# Mutating an antibody Fv against a cupin domain protein

An arginine on a surface loop of the target meets both chains of the starting antibody, each of which offers it an aspartate. The target is a cupin domain-containing protein from Microbacteriaceae, and the sequence shown may be just one domain of it.

Target sequence: MNDGQGTAAISIIEDVRAGSPLPAEGMGHATVLAHPDVRIVVLSFAAGHILPGHSAPFPLLMQALDGELVVRTAEQEIALRPGAVLRLDAALRHEVEAVIDSRLMLTLMTKK

Starting Fv: VH: EVQLVESGGGLVQPGGSLRLSCAASGFTFSKHSMSWVRQAPGKGLEWVSVISISGITFYADSVKGRFTISRHNSKNTLYLQMNSLRAEDTAVYYCARRNLDSYVWGQGTTVTVSS VL: DIVMTQSPSFLSASVGDRVTITCRASQGISDMLAWYQQKPGKAPKLLIYAASSLQSGVPSRFSGSGSGTEFTLTISSLQPEDFATYYCQQLYSSGEGTFGQGTKLEIK

In silico complex, binder last:
Amino acid sequence: MNDGQGTAAISIIEDVRAGSPLPAEGMGHATVLAHPDVRIVVLSFAAGHILPGHSAPFPLLMQALDGELVVRTAEQEIALRPGAVLRLDAALRHEVEAVIDSRLMLTLMTKK
Amino acid sequence: EVQLVESGGGLVQPGGSLRLSCAASGFTFSKHSMSWVRQAPGKGLEWVSVISISGITFYADSVKGRFTISRHNSKNTLYLQMNSLRAEDTAVYYCARRNLDSYVWGQGTTVTVSS
Amino acid sequence: DIVMTQSPSFLSASVGDRVTITCRASQGISDMLAWYQQKPGKAPKLLIYAASSLQSGVPSRFSGSGSGTEFTLTISSLQPEDFATYYCQQLYSSGEGTFGQGTKLEIK
Repeated sequence: MNDGQGTAAISIIEDVRAGSPLPAEGMGHATVLAHPDVRIVVLSFAAGHILPGHSAPFPLLMQALDGELVVRTAEQEIALRPGAVLRLDAALRHEVEAVIDSRLMLTLMTKK
Repeated sequence: EVQLVESGGGLVQPGGSLRLSCAASGFTFSKHSMSWVRQAPGKGLEWVSVISISGITFYADSVKGRFTISRHNSKNTLYLQMNSLRAEDTAVYYCARRNLDSYVWGQGTTVTVSS
Repeated sequence: DIVMTQSPSFLSASVGDRVTITCRASQGISDMLAWYQQKPGKAPKLLIYAASSLQSGVPSRFSGSGSGTEFTLTISSLQPEDFATYYCQQLYSSGEGTFGQGTKLEIK
């Protein structure tokens, strides 16, 4: 009766982009994997859209699936292109700006 | 310590051109968006332009088509090319580094557009 | 374009008074708002960032509050050195960092 999402021993996501169309404007959001120890989210940005300053309670990895983003922190701005992996500490304040139409994969490491 | 030093201001006639420079030190220049802000005599602060770390630019409507922001990362220098200058462009021009939460300001350089 | 509207444009008050300056954004900007003090002939000086965070070295009589579209700067007990012009700035929009028109504070 308790069918907790994400308790299977093996999970596969064949295409992380499948539910994440690029929008004409603004930003889209899709959770593509949820397990007790990890959550994977794809954000889809129209060029010029900003996810404004915030922080996450978990450490996270950020990877551009396509396009180009800027991740802005108090210390620096980081250009994020396909092939790069950016890791942020939990609670580190940041914002994300899409330079062009982009899809951003977030992997939140939710296990304590 | 972060330092931003503007130069290139002066007196110029309407329709003329001028190029401002901003020498940056005390931080990794290539990892920050940079802006120009101006202040006409007795007036408020007016955002003019920004250039991102990837080279994307934005301009205030009042300067679009006449001003060009650029940067040379290996020289730690920000530029503003000002063409077709008008009397209303008379101002102190500040170089600024854009942080997440605020600007870090230079000392300013004065541009006077007068016959 | 995000338009920032400050009020009042001009304020006259006595030493020891509590003063409040407001800033309204034309759309929601979360907490992406800074306050600056500017004295004649000088570059702006950061007072408050992220709507409510006090910059290091700024006296505790300065405080900021608000989020979304409505923001305030408060000086709890006005001092003679607080004679200046005050500006808000939004840091929310893509690239733009637009300012309110300013509030000139004179001390009687």

Binder residues carry the prefix HC (heavy chain) or LC (light chain) and are numbered sequentially along each chain; unprefixed residues belong to the target. Every structure here is a computed model, so read each binding effect as a prediction, not a measurement.

The arginine is Arg93, and its partners are HC Asp101 and LC Asp31. Nearby, CDR-H3 lies over Arg72 and Glu95, CDR-H1 runs along Glu75 to Glu77, and CDR-H2 covers Val70, Ile78 and Ala79. Each design is built on the baseline, the best sequence so far, and compared with it.

## Design 1: HC Leu100Arg + LC Ser94Asn

HC Leu100, in CDR-H3, packs against Arg72, Thr73, Arg93 and Glu95. LC Ser94, in CDR-L3, touches Ile50 and hydrogen-bonds to Glu97. The double mutant underperforms in silico, and no reliable binding mode emerges. An arginine placed between target arginines may be repelled, though either mutation could be responsible.

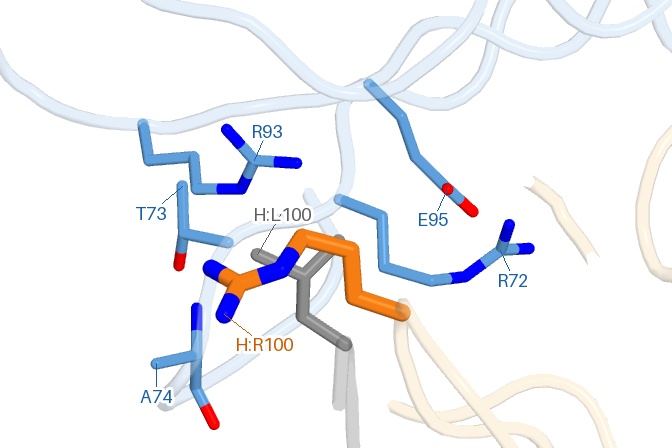
HC Leu100Arg near Arg72, Arg93 and Glu95, with the old side chain gray, the new one orange and target residues blue. In every panel, a dashed line is a polar contact in that particular model; only those that persist from model to model count as bonds in the text.

## Design 2: HC Ile53Asn + HC Arg98Gln

HC Ile53, in CDR-H2, rests on Val70, Glu77, Ile78 and Ala79. HC Arg98, in CDR-H3, forms a salt bridge with Glu95 but sits near the like charge of Arg72. The calculation disfavors the pair and cannot place the antibody with confidence. Losing a hydrophobic contact, a salt bridge or both probably outweighs any relief from repulsion.

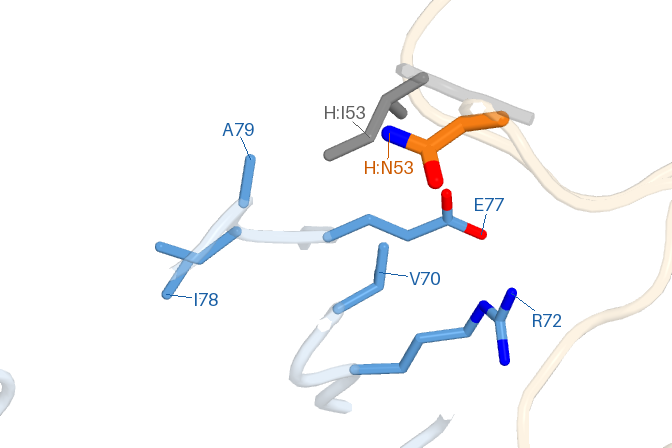
HC Ile53Asn beside Val70, Glu77, Ile78 and Ala79.

## Design 3: HC His32Phe + HC Ser52Asn

HC His32, in CDR-H1, hydrogen-bonds to the backbone of Glu75, while HC Ser52, in CDR-H2, has no stable partner. This design is predicted to bind much more tightly and becomes the baseline.

HC Phe32 lies against Glu75 and Gln76, and HC Asn52 grazes Arg72. HC Asp101 now also packs against Arg93, while HC Lys31 loses its hydrogen bond to Gln76 and HC Ile56 eases off Val99. Polar side chains have nonpolar stems, and a ring covering them may be worth more than an exposed hydrogen bond. Neither mutation can be credited alone, however.

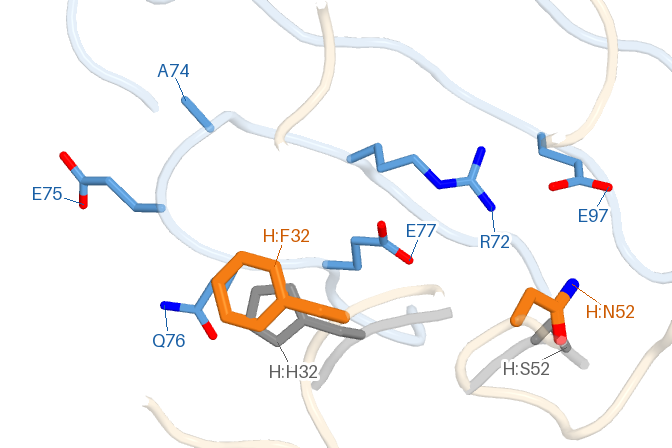
HC His32Phe + HC Ser52Asn with Arg72, Glu75, Gln76 and Glu97.

## Design 4: HC Asn99Asp + HC Leu100Pro

In the baseline's CDR-H3, HC Asn99 touches Ala74, and HC Leu100 touches Arg72, Thr73 and Arg93. Replacing both is predicted to be strongly deleterious, and the modeled complex is too uncertain to read. Proline shortens the side chain and constrains the backbone, which may distort the loop; the new charge may also contribute.

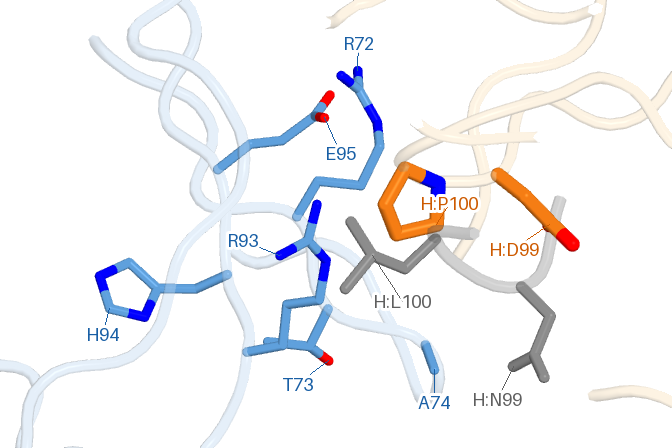
HC Asn99Asp + HC Leu100Pro near Arg72, Thr73, Ala74 and Arg93.

## Design 5: HC Leu100Met

Here the leucine lying on Arg72, Thr73 and Arg93 is exchanged for another hydrophobic residue. The design underperforms by a wide margin in silico. HC Met100 keeps both arginines, leaves Thr73 and reaches His94 and Glu95. These contacts hardly explain so large a drop, but a flexible, unbranched chain may fill the space less snugly than leucine.

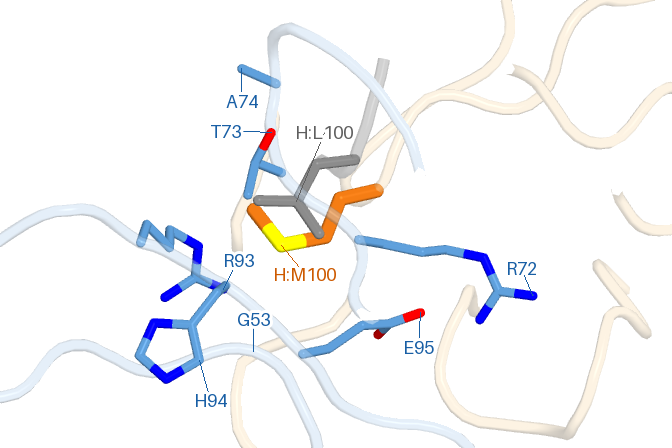
HC Leu100Met among Arg72, Thr73, Arg93, His94 and Glu95.

## Design 6: LC Met32Tyr

LC Met32, in CDR-L1, sits on the loop residues Pro52 and Gly53. With tyrosine there, the Fv is predicted to bind far more weakly. The ring keeps Gly53 but trades Pro52 for Arg93. HC Asp101 stops packing against that arginine, while HC Ser33 gains a hydrogen bond to Arg72. The rigid ring possibly crowds Arg93 and its partners.

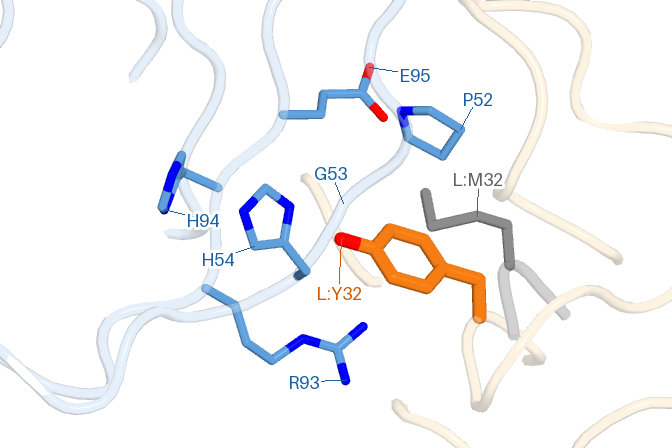
LC Met32Tyr next to Pro52, Gly53 and Arg93.

## Design 7: HC Leu100Phe + LC Asp31Phe

Both original residues contact Arg93, HC Leu100 by packing and LC Asp31, in CDR-L1, through a salt bridge. The calculation strongly disfavors the double mutant.

HC Phe100 spreads onto Gly53, Ala74, His94 and Glu95, and LC Phe31 touches Gly53, His54 and Arg93. Yet Arg93 loses its salt bridges to both chains, including the one from the unmutated HC Asp101. Broader packing apparently cannot make up for leaving that charge unpaired.

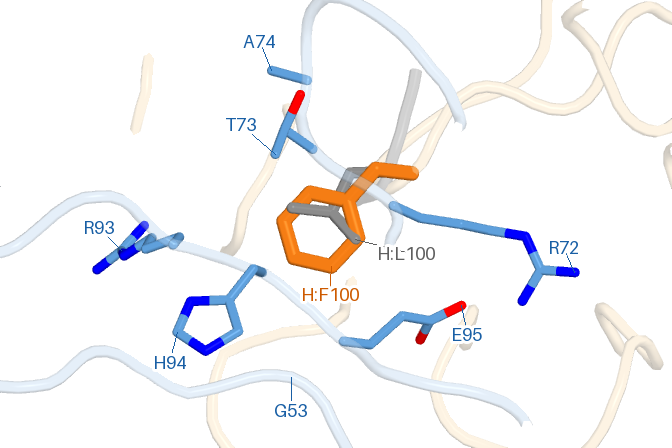
HC Leu100Phe among Gly53, Arg72, Arg93 and Glu95.

## Design 8: HC Phe32Met + HC Asn99Asp

HC Phe32 covers Glu75 and Gln76, and HC Asn99 rests on Ala74. Together the mutations are predicted to be deleterious. HC Met32 holds only Gln76, and HC Asp99 gives up Ala74 for a faint contact with Arg72. Hydrogen bonds form elsewhere, from HC Lys31 to Gln76 and HC Ser33 to Arg72, but reduced coverage of Ala74 and Glu75 may matter more.

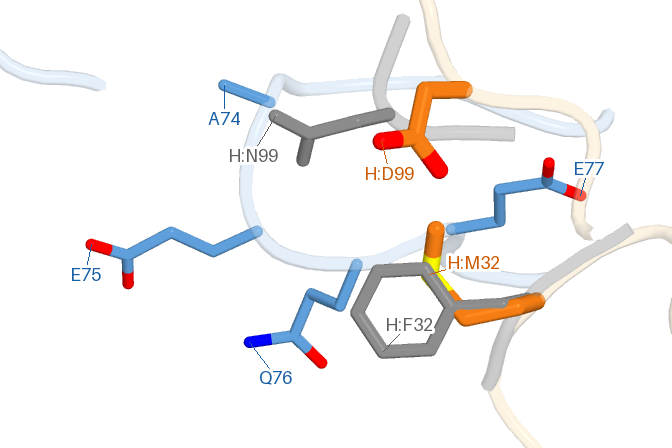
HC Phe32Met + HC Asn99Asp along Ala74, Glu75 and Gln76.

## Design 9: HC Phe32Tyr + HC Asn99Glu

The same residues, which cover Ala74 to Gln76, now become tyrosine and glutamate. Predicted binding is much weaker, and the antibody shifts on the target.

HC Tyr32 moves to Arg72 and Glu77, hydrogen-bonding to the latter, while HC Glu99 finds no lasting partner. HC Lys31 and HC Ser33 exchange their hydrogen bonds with Glu77 for others. Either the added hydroxyl or an acid near the acidic Glu75 might dislodge CDR-H1.

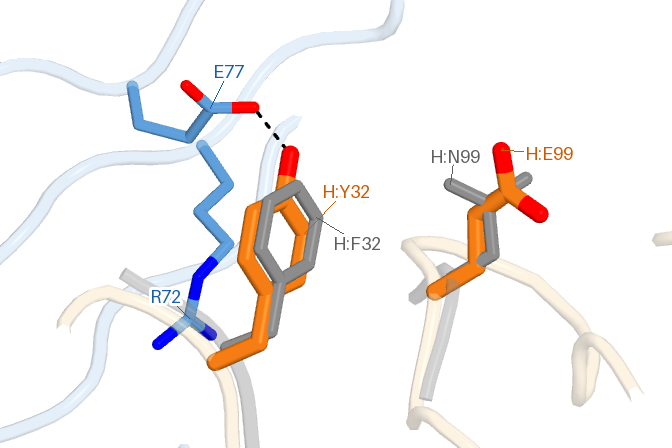
HC Phe32Tyr + HC Asn99Glu near Arg72 and Glu77, with the old binder laid onto the new pose.

## Design 10: HC Ile56Val

HC Ile56, in CDR-H2, only brushes Val99. The shorter valine outperforms it in silico, and this design becomes the baseline. The contact with Val99 stays marginal, but HC Ser33 now hydrogen-bonds to Arg72, HC Asn52 hydrogen-bonds to Glu97, and HC Leu100 reaches His94. The benefit seems indirect: trimming an edge residue may let its neighbors settle closer.

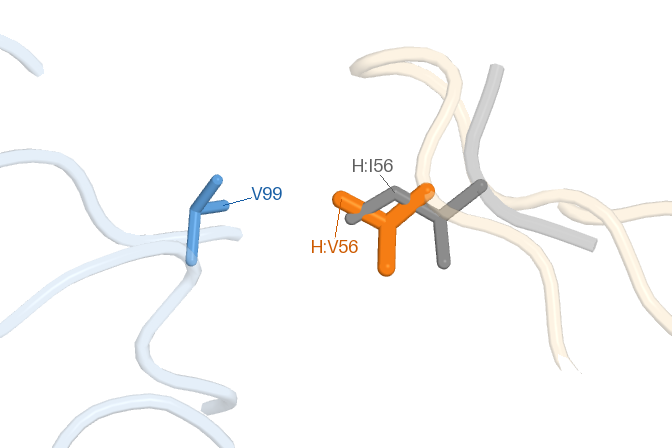
HC Ile56Val opposite Val99.

## Design 11: HC Leu100Met

Methionine is tried again, now that HC Leu100 contacts His94 as well as Arg72, Thr73 and Arg93. It is strongly disfavored by the calculation. HC Met100 keeps all these partners and adds Glu95, so losing Thr73 is not a general explanation for methionine's penalty. HC Asn52 releases Glu97 and HC Arg98 stops packing on Arg72, suggesting that a different shape here unsettles the surroundings.

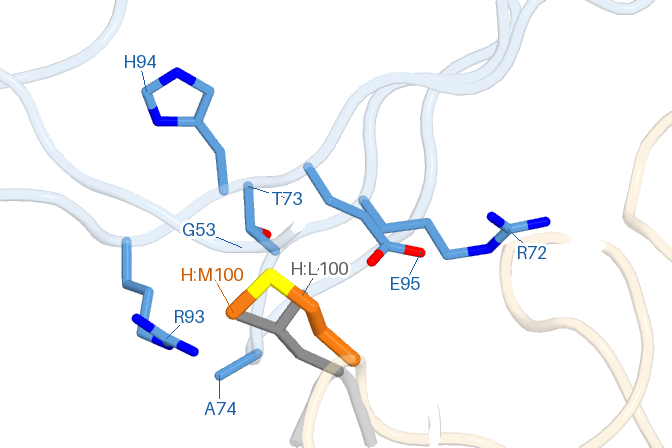
HC Leu100Met surrounded by Arg72, Thr73, Arg93, His94 and Glu95.

## Design 12: HC Lys31Arg + LC Leu91Met

HC Lys31, in CDR-H1, packs against Gln76 and pairs backbone to backbone with Glu77. LC Leu91, in CDR-L3, skims Glu95. The mutant is predicted to bind more weakly. All these contacts persist, and HC Arg31 even adds a hydrogen bond to Gln76, so the contacts do not account for the result.

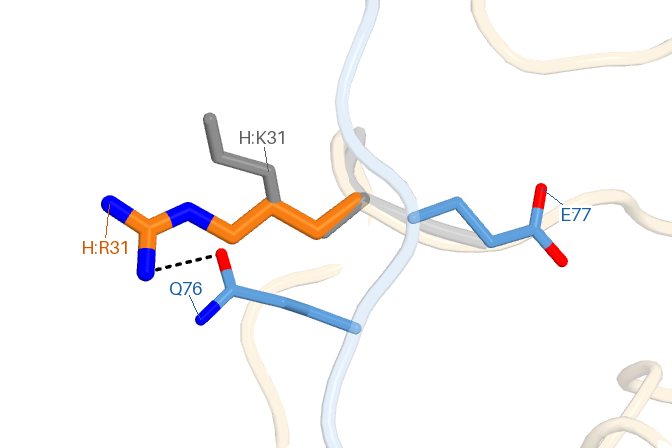
HC Lys31Arg beside Gln76 and Glu77.

## Design 13: HC Leu100Phe

Phenylalanine now replaces the leucine against Arg72, Thr73, Arg93 and His94, with LC Asp31 left intact. The effect is predicted to be severely deleterious, and no trustworthy complex is obtained. The ring is probably too bulky for the space, and could by itself explain much of the drop in design 7.

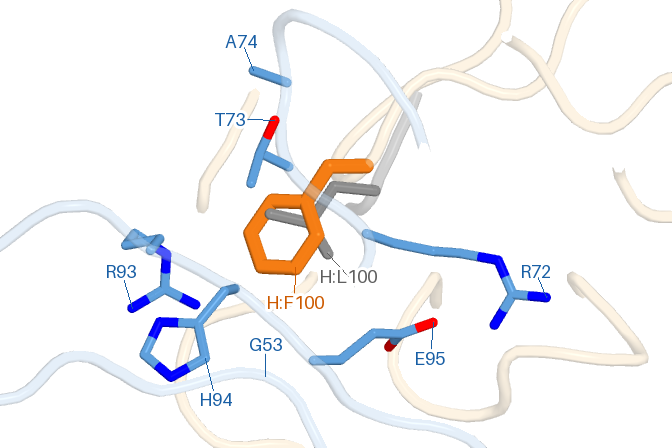
HC Leu100Phe near Arg72, Thr73, Arg93 and His94.

## Design 14: HC Ile53His

HC Ile53 lies across the strand residues Val70, Glu77, Ile78 and Ala79. Histidine underperforms it heavily in silico, leaving the binding mode uncertain. As with asparagine in design 2, a polar side chain seems a poor match for this largely hydrophobic patch, and here the mutation is isolated.

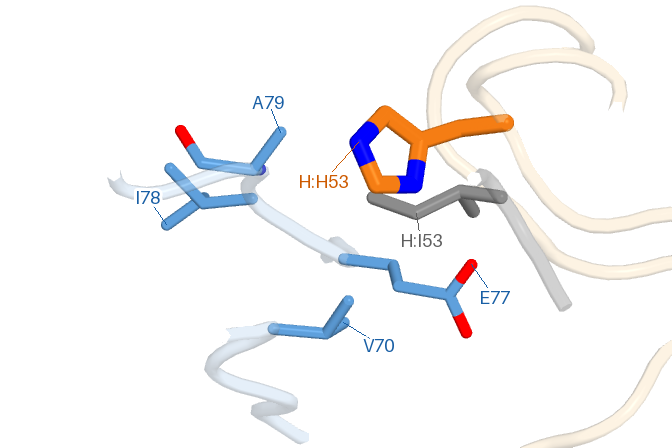
HC Ile53His facing Val70, Glu77, Ile78 and Ala79.

## Design 15: LC Asp31Met

LC Asp31 is the light chain's salt-bridge partner for Arg93. The calculation disfavors its replacement. LC Met31 makes no consistent contact, and the heavy chain adjusts: HC Ser54 gains a hydrogen bond to Arg81, but HC Ser33 loses Arg72, HC Asn52 loses Glu97 and HC Ile53 leaves Val70. The salt bridge may therefore help position the whole Fv.

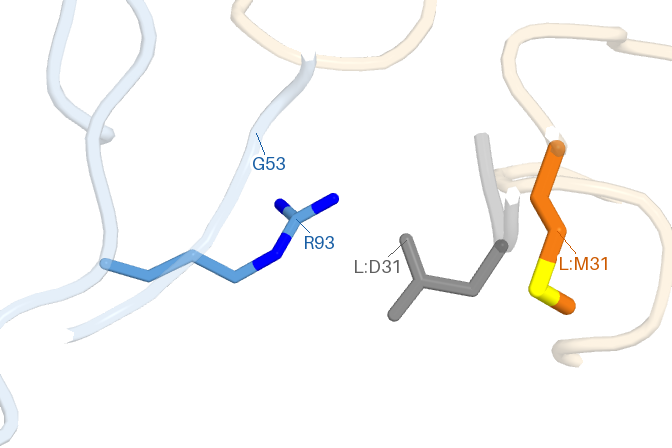
LC Asp31Met near Gly53 and Arg93.

## Design 16: HC Phe32Glu + HC Ser33Pro

HC Phe32 packs on Glu75 and Gln76. HC Ser33 hydrogen-bonds to Arg72 and, through both side chain and backbone, to Glu77. This design is predicted to bind far more weakly, in a shifted orientation.

HC Glu32 lands against the like-charged Glu77, HC Pro33 merely packs on Arg72, and HC Lys31 loses its backbone pairing with Glu77. Proline has neither a hydroxyl nor a backbone NH, so repulsion and missing hydrogen-bond donors plausibly act together.

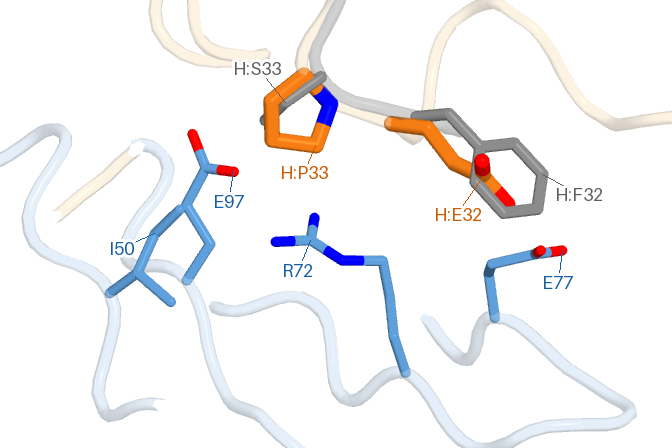
HC Phe32Glu + HC Ser33Pro near Arg72 and Glu77, with the old binder laid onto the new pose.

## Design 17: HC Phe58Lys + LC Tyr92Ser

HC Phe58, in CDR-H2, lightly touches Glu97, and LC Tyr92, in CDR-L3, packs against Pro52. The pair is predicted to be beneficial and becomes the baseline.

HC Lys58 has no fixed partner, LC Ser92 just grazes Ile50 and Pro52, and packing is lost between LC Met32 and Pro52 and between HC Asp101 and Arg93. The contacts do not explain the gain. Lysine may attract Glu97 from a distance, or removing the rings may ease crowding.

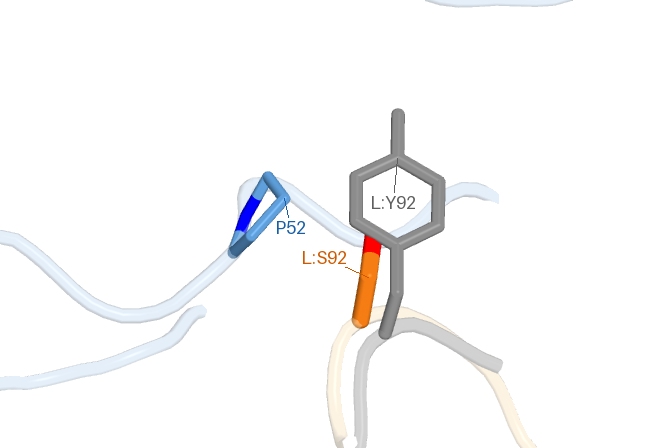
LC Tyr92Ser beside Pro52.

## The final design

Design 17 is the best overall, carrying HC His32Phe + HC Ser52Asn + HC Ile56Val + HC Phe58Lys + LC Tyr92Ser. It is predicted to bind much more tightly than the starting Fv, with a confidently modeled interface.

Final Fv: VH: EVQLVESGGGLVQPGGSLRLSCAASGFTFSKFSMSWVRQAPGKGLEWVSVINISGVTKYADSVKGRFTISRHNSKNTLYLQMNSLRAEDTAVYYCARRNLDSYVWGQGTTVTVSS VL: DIVMTQSPSFLSASVGDRVTITCRASQGISDMLAWYQQKPGKAPKLLIYAASSLQSGVPSRFSGSGSGTEFTLTISSLQPEDFATYYCQQLSSSGEGTFGQGTKLEIK

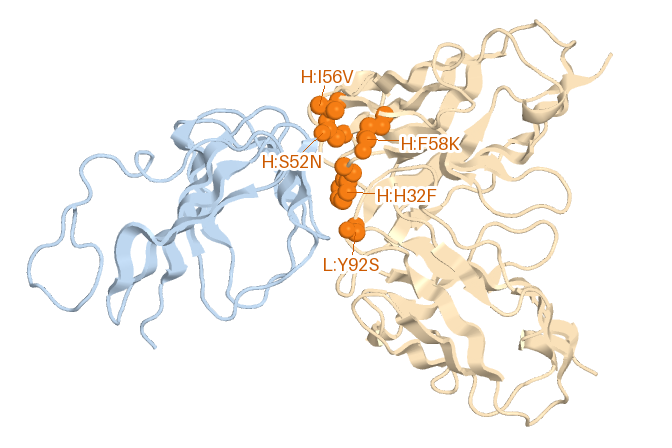
The final complex, with the target pale blue, the binder pale orange and side chains that differ from the start as orange spheres.

## What this target wants from a binder

The predictions favor closely fitted aliphatic side chains at HC 100 and HC 53. Leucine at HC 100 suits the space between Arg72 and Arg93, where even methionine and phenylalanine are strongly disfavored. Isoleucine at HC 53 suits the patch of Val70, Ile78 and Ala79.

Around these, the favored design pairs the target's charges: LC Asp31 and HC Asp101 with Arg93, and HC Arg98 with Glu95. CDR-H1 holds Glu77 through the backbone of HC Lys31 and through HC Ser33, while HC Phe32 covers Glu75 and Gln76 and HC Asn52 hydrogen-bonds to Glu97. At the rim, the calculation prefers the smaller valine at HC 56 and, as a pair, HC Lys58 and LC Ser92.

The predictions argue against polar residues at HC 53, tyrosine at LC 32 and removing the acid at LC 31. Acids at HC 32 or HC 99 and prolines at HC 33 or HC 100 also appear only in disfavored designs, though always alongside another mutation. Across these models, fit and charge pairing are better guides than added contact.